The target was methyltransferase-like protein 23.

Target sequence: MYVWPCAVVLAQYLWFHRRSLPGKAVLEIGAGVSLPGIVAAKCGAEVILSDSSELPHCLEMCRQSLEMNNLPRVRVVGLTWGHVCPDLLALPPQDIILASDVFFEPEDFEDILTTVYFLMQKNPKVQLWSTYQC

Starting antibody Fv, numbered sequentially along each chain: VH: EVQLVQSGAEVKKPGASVKVSCKASGYTFSLFLMHWVRQAPGQGLEWIGGIIPLFGFTIYRRKFQGRVTMTADTSTSTVYMELSSLRSEDTAVYYCARSWYRAFDYWGQGTLVTVSS VL: DVQVTQSPSSLSASVGDRVTITCRSSQSLQKRPGTYLLSWYLHKPGKAPQLLIYEASNRASGVPDRFSGSGSGTDFTLTISSLQPEDFATYYCMQGLRQPYTFGQGTKVEIK

The two are predicted to dock like this:
Amino acid sequence: MYVWPCAVVLAQYLWFHRRSLPGKAVLEIGAGVSLPGIVAAKCGAEVILSDSSELPHCLEMCRQSLEMNNLPRVRVVGLTWGHVCPDLLALPPQDIILASDVFFEPEDFEDILTTVYFLMQKNPKVQLWSTYQC
Amino acid sequence: EVQLVQSGAEVKKPGASVKVSCKASGYTFSLFLMHWVRQAPGQGLEWIGGIIPLFGFTIYRRKFQGRVTMTADTSTSTVYMELSSLRSEDTAVYYCARSWYRAFDYWGQGTLVTVSS
Amino acid sequence: DVQVTQSPSSLSASVGDRVTITCRSSQSLQKRPGTYLLSWYLHKPGKAPQLLIYEASNRASGVPDRFSGSGSGTDFTLTISSLQPEDFATYYCMQGLRQPYTFGQGTKVEIK
Repeated sequence: MYVWPCAVVLAQYLWFHRRSLPGKAVLEIGAGVSLPGIVAAKCGAEVILSDSSELPHCLEMCRQSLEMNNLPRVRVVGLTWGHVCPDLLALPPQDIILASDVFFEPEDFEDILTTVYFLMQKNPKVQLWSTYQC
Repeated sequence: EVQLVQSGAEVKKPGASVKVSCKASGYTFSLFLMHWVRQAPGQGLEWIGGIIPLFGFTIYRRKFQGRVTMTADTSTSTVYMELSSLRSEDTAVYYCARSWYRAFDYWGQGTLVTVSS
Repeated sequence: DVQVTQSPSSLSASVGDRVTITCRSSQSLQKRPGTYLLSWYLHKPGKAPQLLIYEASNRASGVPDRFSGSGSGTDFTLTISSLQPEDFATYYCMQGLRQPYTFGQGTKVEIK
């Protein structure tokens, strides 16, 4: 498990290591503006963007960012943090989970970690790449 | 099988500090908040605070702010709670508990801390 | 802080009795439609508390089906449909919606 100070630094790291990304399954949770997920997609990863289904403006930001970057085939999925919903269960196994700028409201942290746990159980070798700034 | 194993009972004098450990096994330690709850003799349960081992992020109940420190060592899957400036009213059994669905699904066996003059 | 208050504070019952314990919160515990962040615990002296019910109505793993939780908003009930000898204990509710997390004062269930 790996932690970066912000989404921009994580995106720079993805770009620097871009040769390892083609064919990788990558899910970004709490995507919002979606910089790391967009970089991963441009580098050839199979990306799914997601955010809280309870925050439709965040889901719309994901769609707008994809349109602006000419990535129309990238899926956007709404998730309910801390809840095992059909959309969570239907997600394919991932190689990398990007948790960029999602640890923002402390009251959500337990719920987000619950969702991450379920995503990680789908693939024993999955890596969690997160951002957190104290 | 999830297990939380705490350090042994402690006897302390007023003004001292105590550090209680909670070793976790059987689950992905970093992904679950660990909370601390205490019960003084003849009293109910009282939440003290919690820690996210992944980041070391801590949340403390206001009455303990400034006297409590929680830390996590991911290499040993162990959480520590240190309570300083002990008073007789801090005499209690202290529990660590794992958070799941905003509830505490697994608990340590408890650690009795006795503060006496 | 969100306060939770249990009633009764104690009760006496016989094996086989139906027991109900109520928990009232100072504000709604709704996280989302149909989800209320109230949990119930069983606690015996010298032992760790045991989770019985989470999210108001879901039984935790390994909890017998004689235990059930119900309620919504601010009012919640734990029901034991047929009290067993091992059920004599103190029961606590806890709200998990807002920090600080808070417990009810407890309900002691004693043998009659």

All structures and binding effects described here were predicted rather than measured, and experiments might show otherwise.

## Light-chain R98M

In the starting design, which served as the reference, light-chain R98 in CDR-L3 formed a salt bridge with target E107. Predicted binding was essentially unchanged by R98M. Methionine only grazed E107, which suggested that the salt bridge had contributed little. The mutation was not kept.

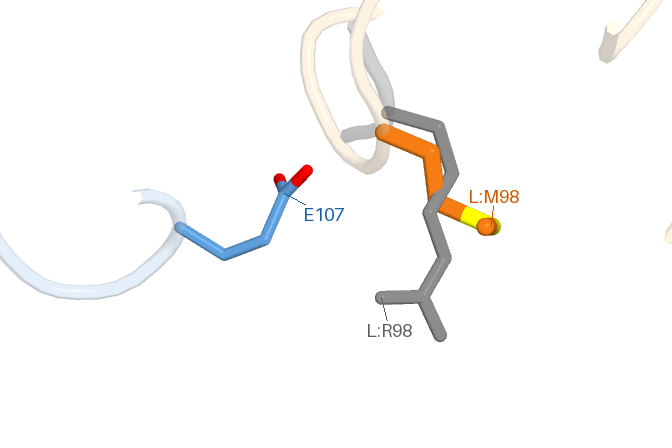
Light-chain R98M beside target E107, with the old side chain in gray, the new one in orange and the target in blue. Throughout, dashed lines are the polar contacts of just the one model drawn; the text counts only contacts that most of the models share.

## Heavy-chain L31F

L31F replaced a CDR-H1 leucine that rested against target M1, Y117 and M120. This mutant scored below the reference and was set aside. It could not be placed reliably on the target, but a rigid aromatic ring may have been too bulky for the site.

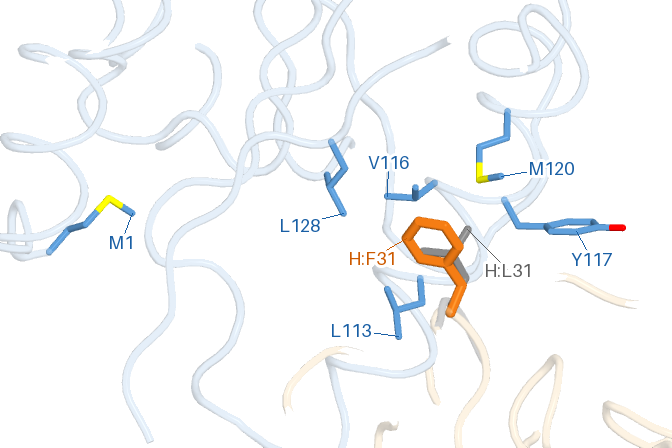
Heavy-chain L31F among target M1, L113, Y117 and M120.

## Heavy-chain W100E

Heavy-chain W100 in CDR-H3, which lay against the helical target residues T114, Y117 and F118, was changed to glutamate. The modelled interaction got weaker, and tryptophan was retained. Although the new contacts were uncertain, a smaller, charged side chain was probably a poor partner for this largely aromatic surface.

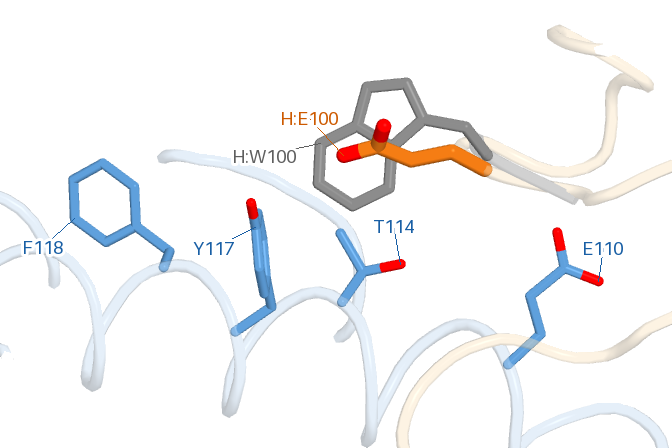
Heavy-chain W100E with target E110, T114, Y117 and F118.

## Heavy-chain S99H

S99H put histidine in place of the CDR-H3 serine that hydrogen-bonded to target E110. The mutation was computed to be strongly unfavorable and was dropped. No dependable structure emerged. Because heavy-chain H35 and R102 and light-chain Y101 also converged on E110, there may have been no room for a ring.

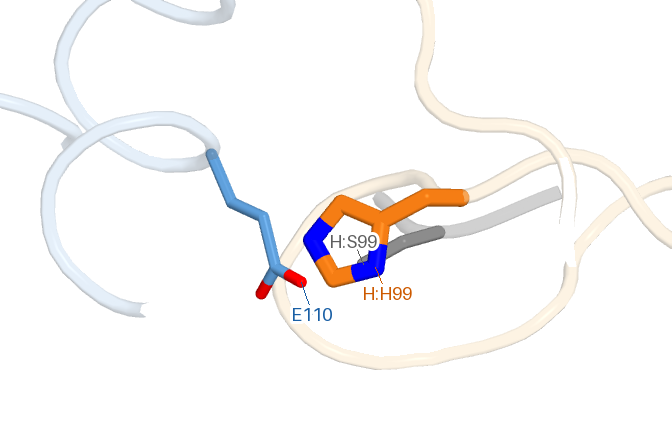
Heavy-chain S99H next to target E110.

## Heavy-chain F57I

In CDR-H2, heavy-chain F57 touched target P106, F109 and Y132. The F57I mutant scored about level with the reference, which stayed in place. Isoleucine still reached F109 and Y132, though not P106, so the aromatic ring appeared dispensable.

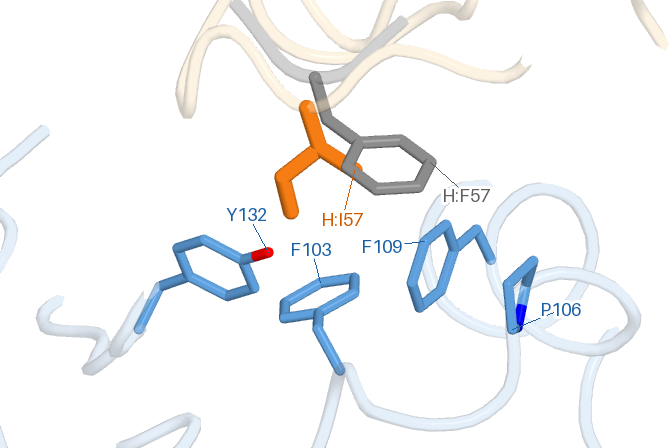
Heavy-chain F57I with target F103, P106, F109 and Y132.

## Heavy-chain L33R and R102Y

This mutant combined L33R in CDR-H1 with R102Y in CDR-H3. Both original residues leaned on target E110, and the arginine also formed salt bridges with E110 and D111 and a hydrogen bond to the E107 backbone. Predicted binding was greatly reduced, and neither mutation was kept. The bound arrangement was uncertain. Removing a positive charge from this acidic patch was a plausible cause, but the two effects could not be separated.

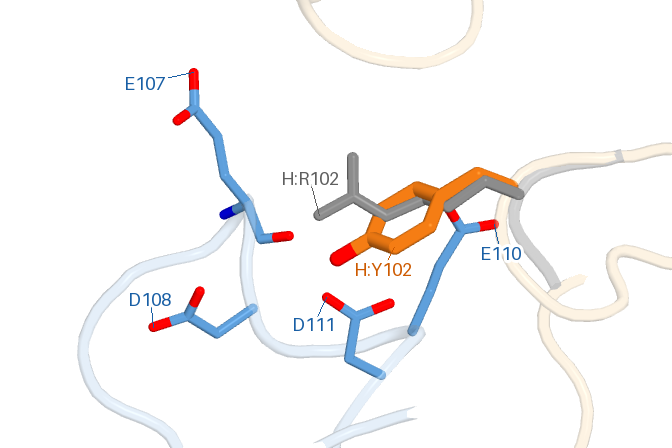
Heavy-chain R102Y, overlaid on the reference pose, with target E107, D108, E110 and D111.

## Heavy-chain R102K

R102K exchanged the same arginine, the partner of target E107, E110 and D111, for lysine. The mutant was predicted to bind much more weakly and was discarded. Its contacts could not be assigned, but charge alone seemed insufficient. The flat guanidinium group of arginine can donate hydrogen bonds to several acceptors in a geometry that the shorter lysine cannot reproduce.

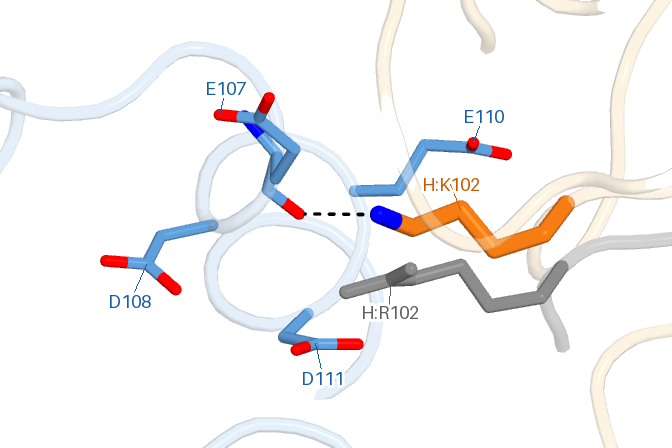
Heavy-chain R102K facing target E107, D108, E110 and D111.

## Light-chain R32H

Light-chain R32 in CDR-L1 lay along target T80 and H83 and hydrogen-bonded to the latter. Its mutation to histidine was computed to be unfavorable, so arginine remained. The model gave no trustworthy placement, though histidine may simply have been too short to reach this target loop.

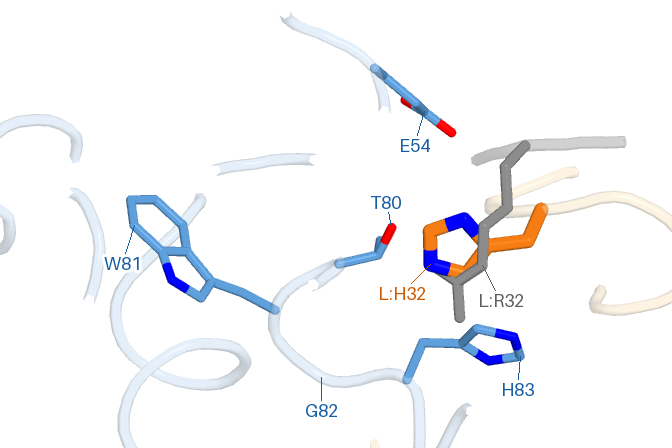
Light-chain R32H near target T80, W81, G82 and H83.

## Heavy-chain L31I

L31I substituted an isomer for the leucine that contacted target M1, Y117 and M120. The modelled interaction stayed about as strong, and the reference was retained. Isoleucine held Y117 and M120 but lost M1. Elsewhere, heavy-chain L33 gained target F109 and L113, and heavy-chain I52 gained F103. Contacts lapsed between heavy-chain F57 and target P106, light-chain R32 and target T80, and light-chain R98 and target E107. These gains and losses may have roughly cancelled.

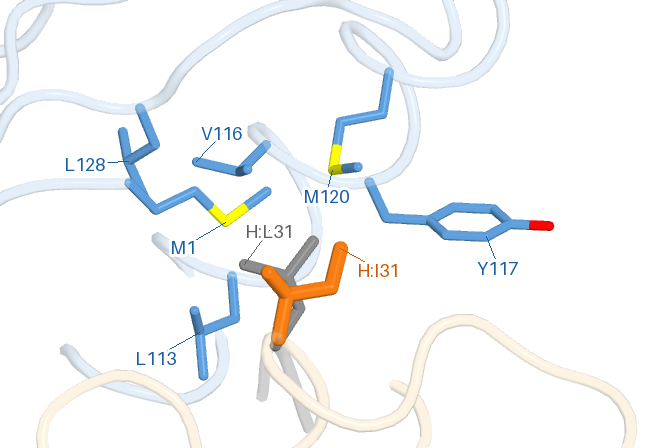
Heavy-chain L31I among target M1, L113, Y117 and M120.

## Heavy-chain L31R

With L31R, arginine took the leucine's place beside target M1, Y117 and M120. The mutant scored far below the reference and was not carried forward. No reliable complex was obtained, but a long, charged side chain would be expected to suit this mostly nonpolar site poorly.

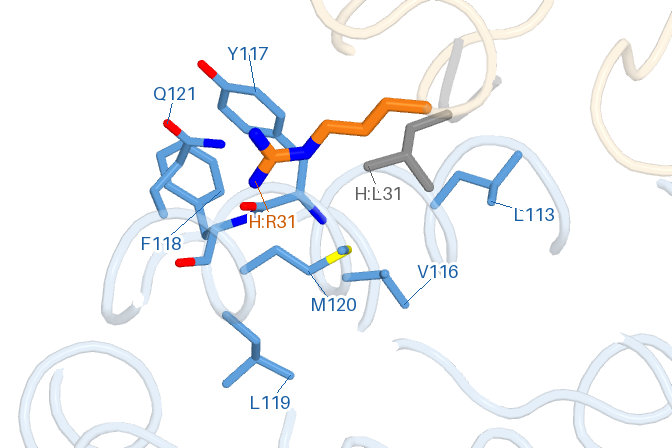
Heavy-chain L31R, overlaid on the reference pose, with target V116, Y117, M120 and Q121.

## Heavy-chain L31F and F32L

L31F and F32L swapped two CDR-H1 neighbours. The leucine had touched target M1, Y117 and M120, and the phenylalanine only Y117. Predicted binding was reduced, and the pair was set aside. The new contacts were unresolved. Since L31F alone had also scored lower, shrinking its neighbour apparently failed to compensate, although F32L was not examined by itself.

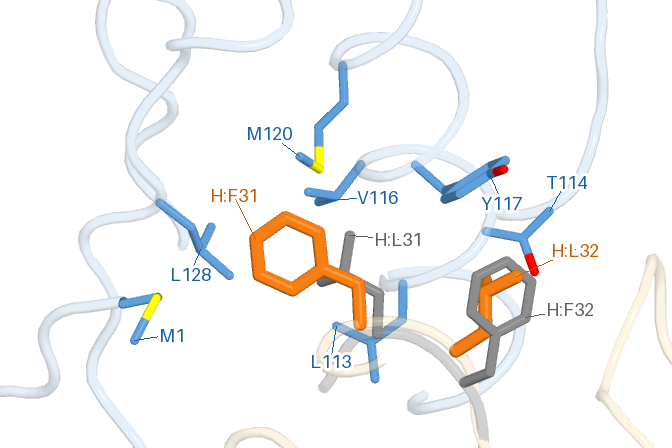
Heavy-chain L31F and F32L with target M1, T114, Y117 and M120.

## Heavy-chain R102L

R102L placed leucine where arginine had bonded to target E107, E110 and D111. The modelled interaction got much weaker, and arginine again stayed. The mutant's position on the target was unclear, but leucine's side chain can form neither salt bridges nor hydrogen bonds. Together with R102K, this pointed to a need for both the charge and the shape of arginine.

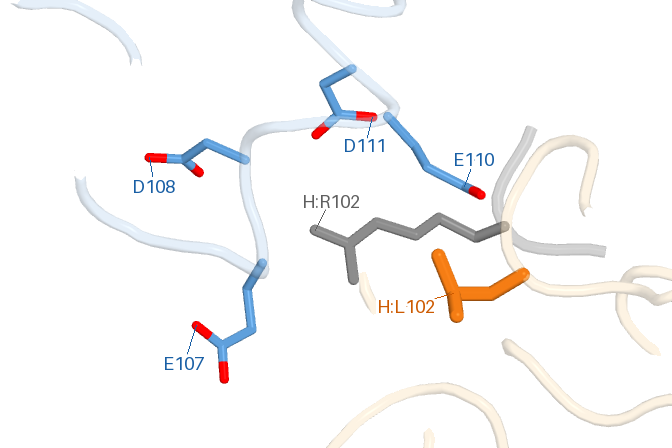
Heavy-chain R102L facing target E107, D108, E110 and D111.

## Light-chain Q99Y

Light-chain Q99 in CDR-L3, which made no persistent contact with the target, was mutated to tyrosine. This mutant was predicted to bind more tightly and became the reference. Tyrosine settled against target P106 and E107 and made a backbone hydrogen bond with E107. Heavy-chain R102 also gained packing against E107, while light-chain R98 lost its salt bridge to that residue. The ring probably helped by covering the start of the target helix, at the price of a bridge that R98M had suggested was expendable.

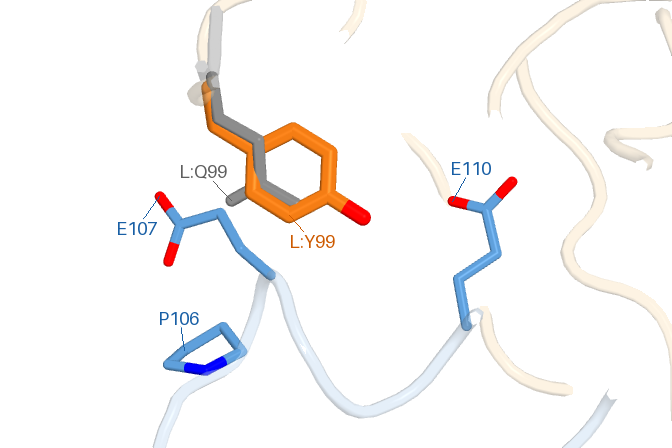
Light-chain Q99Y with target P106, E107 and E110.

## Heavy-chain F57K

On the reference carrying light-chain Y99, heavy-chain F57K replaced the ring that touched target P106, F109 and Y132. Predicted binding was improved, and the mutation was carried forward. Lysine retained only Y132. Heavy-chain S30 gained packing with target M1, as did light-chain Y101 with target E110, whereas heavy-chain I52 lost target L113 and light-chain K31 lost a salt bridge to target D108. These shifts did not clearly explain the gain. As isoleucine had made little difference here, a positive charge near an acidic target surface may have mattered.

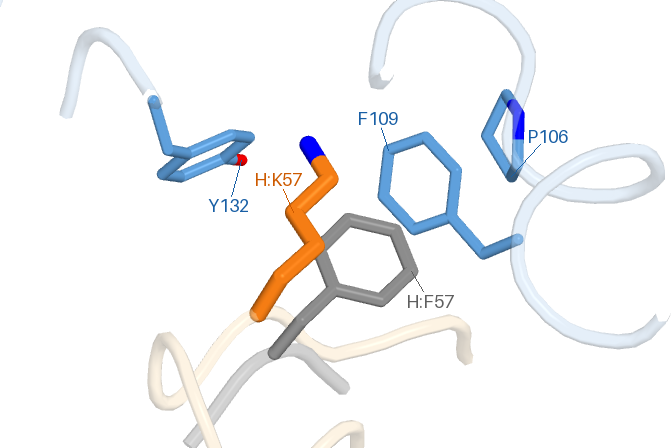
Heavy-chain F57K with target P106, F109 and Y132.

## Heavy-chain L33I and W100F

L33I and W100F were introduced together into the updated reference. The leucine had contacted target E110, and the tryptophan target T114, Y117 and F118. The double mutant scored above the reference and replaced it. Isoleucine reached F109 and L113 as well as E110, phenylalanine preserved the tryptophan's partners, and heavy-chain R102 gained packing against E110. A closer fit along the helix was a likely reason, but neither mutation could be credited alone.

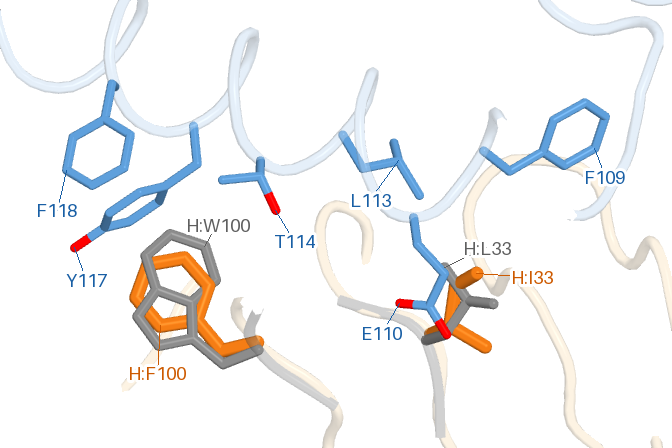
Heavy-chain W100F and L33I with target F109, E110, L113, T114, Y117 and F118.

## The resulting design and the target's preferences

The best design overall carried light-chain Q99Y and heavy-chain L33I, F57K and W100F. It was predicted to bind far more tightly than the starting design, and its interface was modelled with confidence.

Final sequence: VH: EVQLVQSGAEVKKPGASVKVSCKASGYTFSLFIMHWVRQAPGQGLEWIGGIIPLFGKTIYRRKFQGRVTMTADTSTSTVYMELSSLRSEDTAVYYCARSFYRAFDYWGQGTLVTVSS VL: DVQVTQSPSSLSASVGDRVTITCRSSQSLQKRPGTYLLSWYLHKPGKAPQLLIYEASNRASGVPDRFSGSGSGTDFTLTISSLQPEDFATYYCMQGLRYPYTFGQGTKVEIK

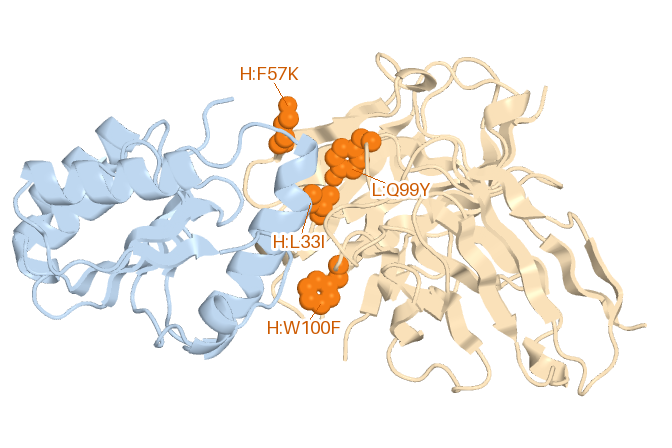
The whole final complex, with the target in pale blue, the antibody in pale orange and side chains differing from the start as orange spheres.

The predictions favored a binder that met both the acidic and the nonpolar parts of the target's helical stretch from P106 to M120. At target E107, E110 and D111, they favored arginine at heavy-chain 102 and a small serine at heavy-chain 99, with heavy-chain H35 and light-chain Y101 adding hydrogen bonds to E110. Tyrosine at light-chain 99 covered target P106 and E107 and, in the final complex, also hydrogen-bonded to E110.

On the nonpolar part, they favored leucine or isoleucine at heavy-chain 31 and an aromatic residue at heavy-chain 100, where phenylalanine did well in combination with isoleucine at heavy-chain 33. Against the target's loops, lysine was preferred at heavy-chain 57 and arginine at light-chain 32, while the charge at light-chain 98 appeared optional. The changes predicted to be most costly were replacing heavy-chain R102, even with lysine, putting histidine at heavy-chain 99, and putting arginine at heavy-chain 31. Phenylalanine at heavy-chain 31, glutamate at heavy-chain 100 and histidine at light-chain 32 were also disfavored.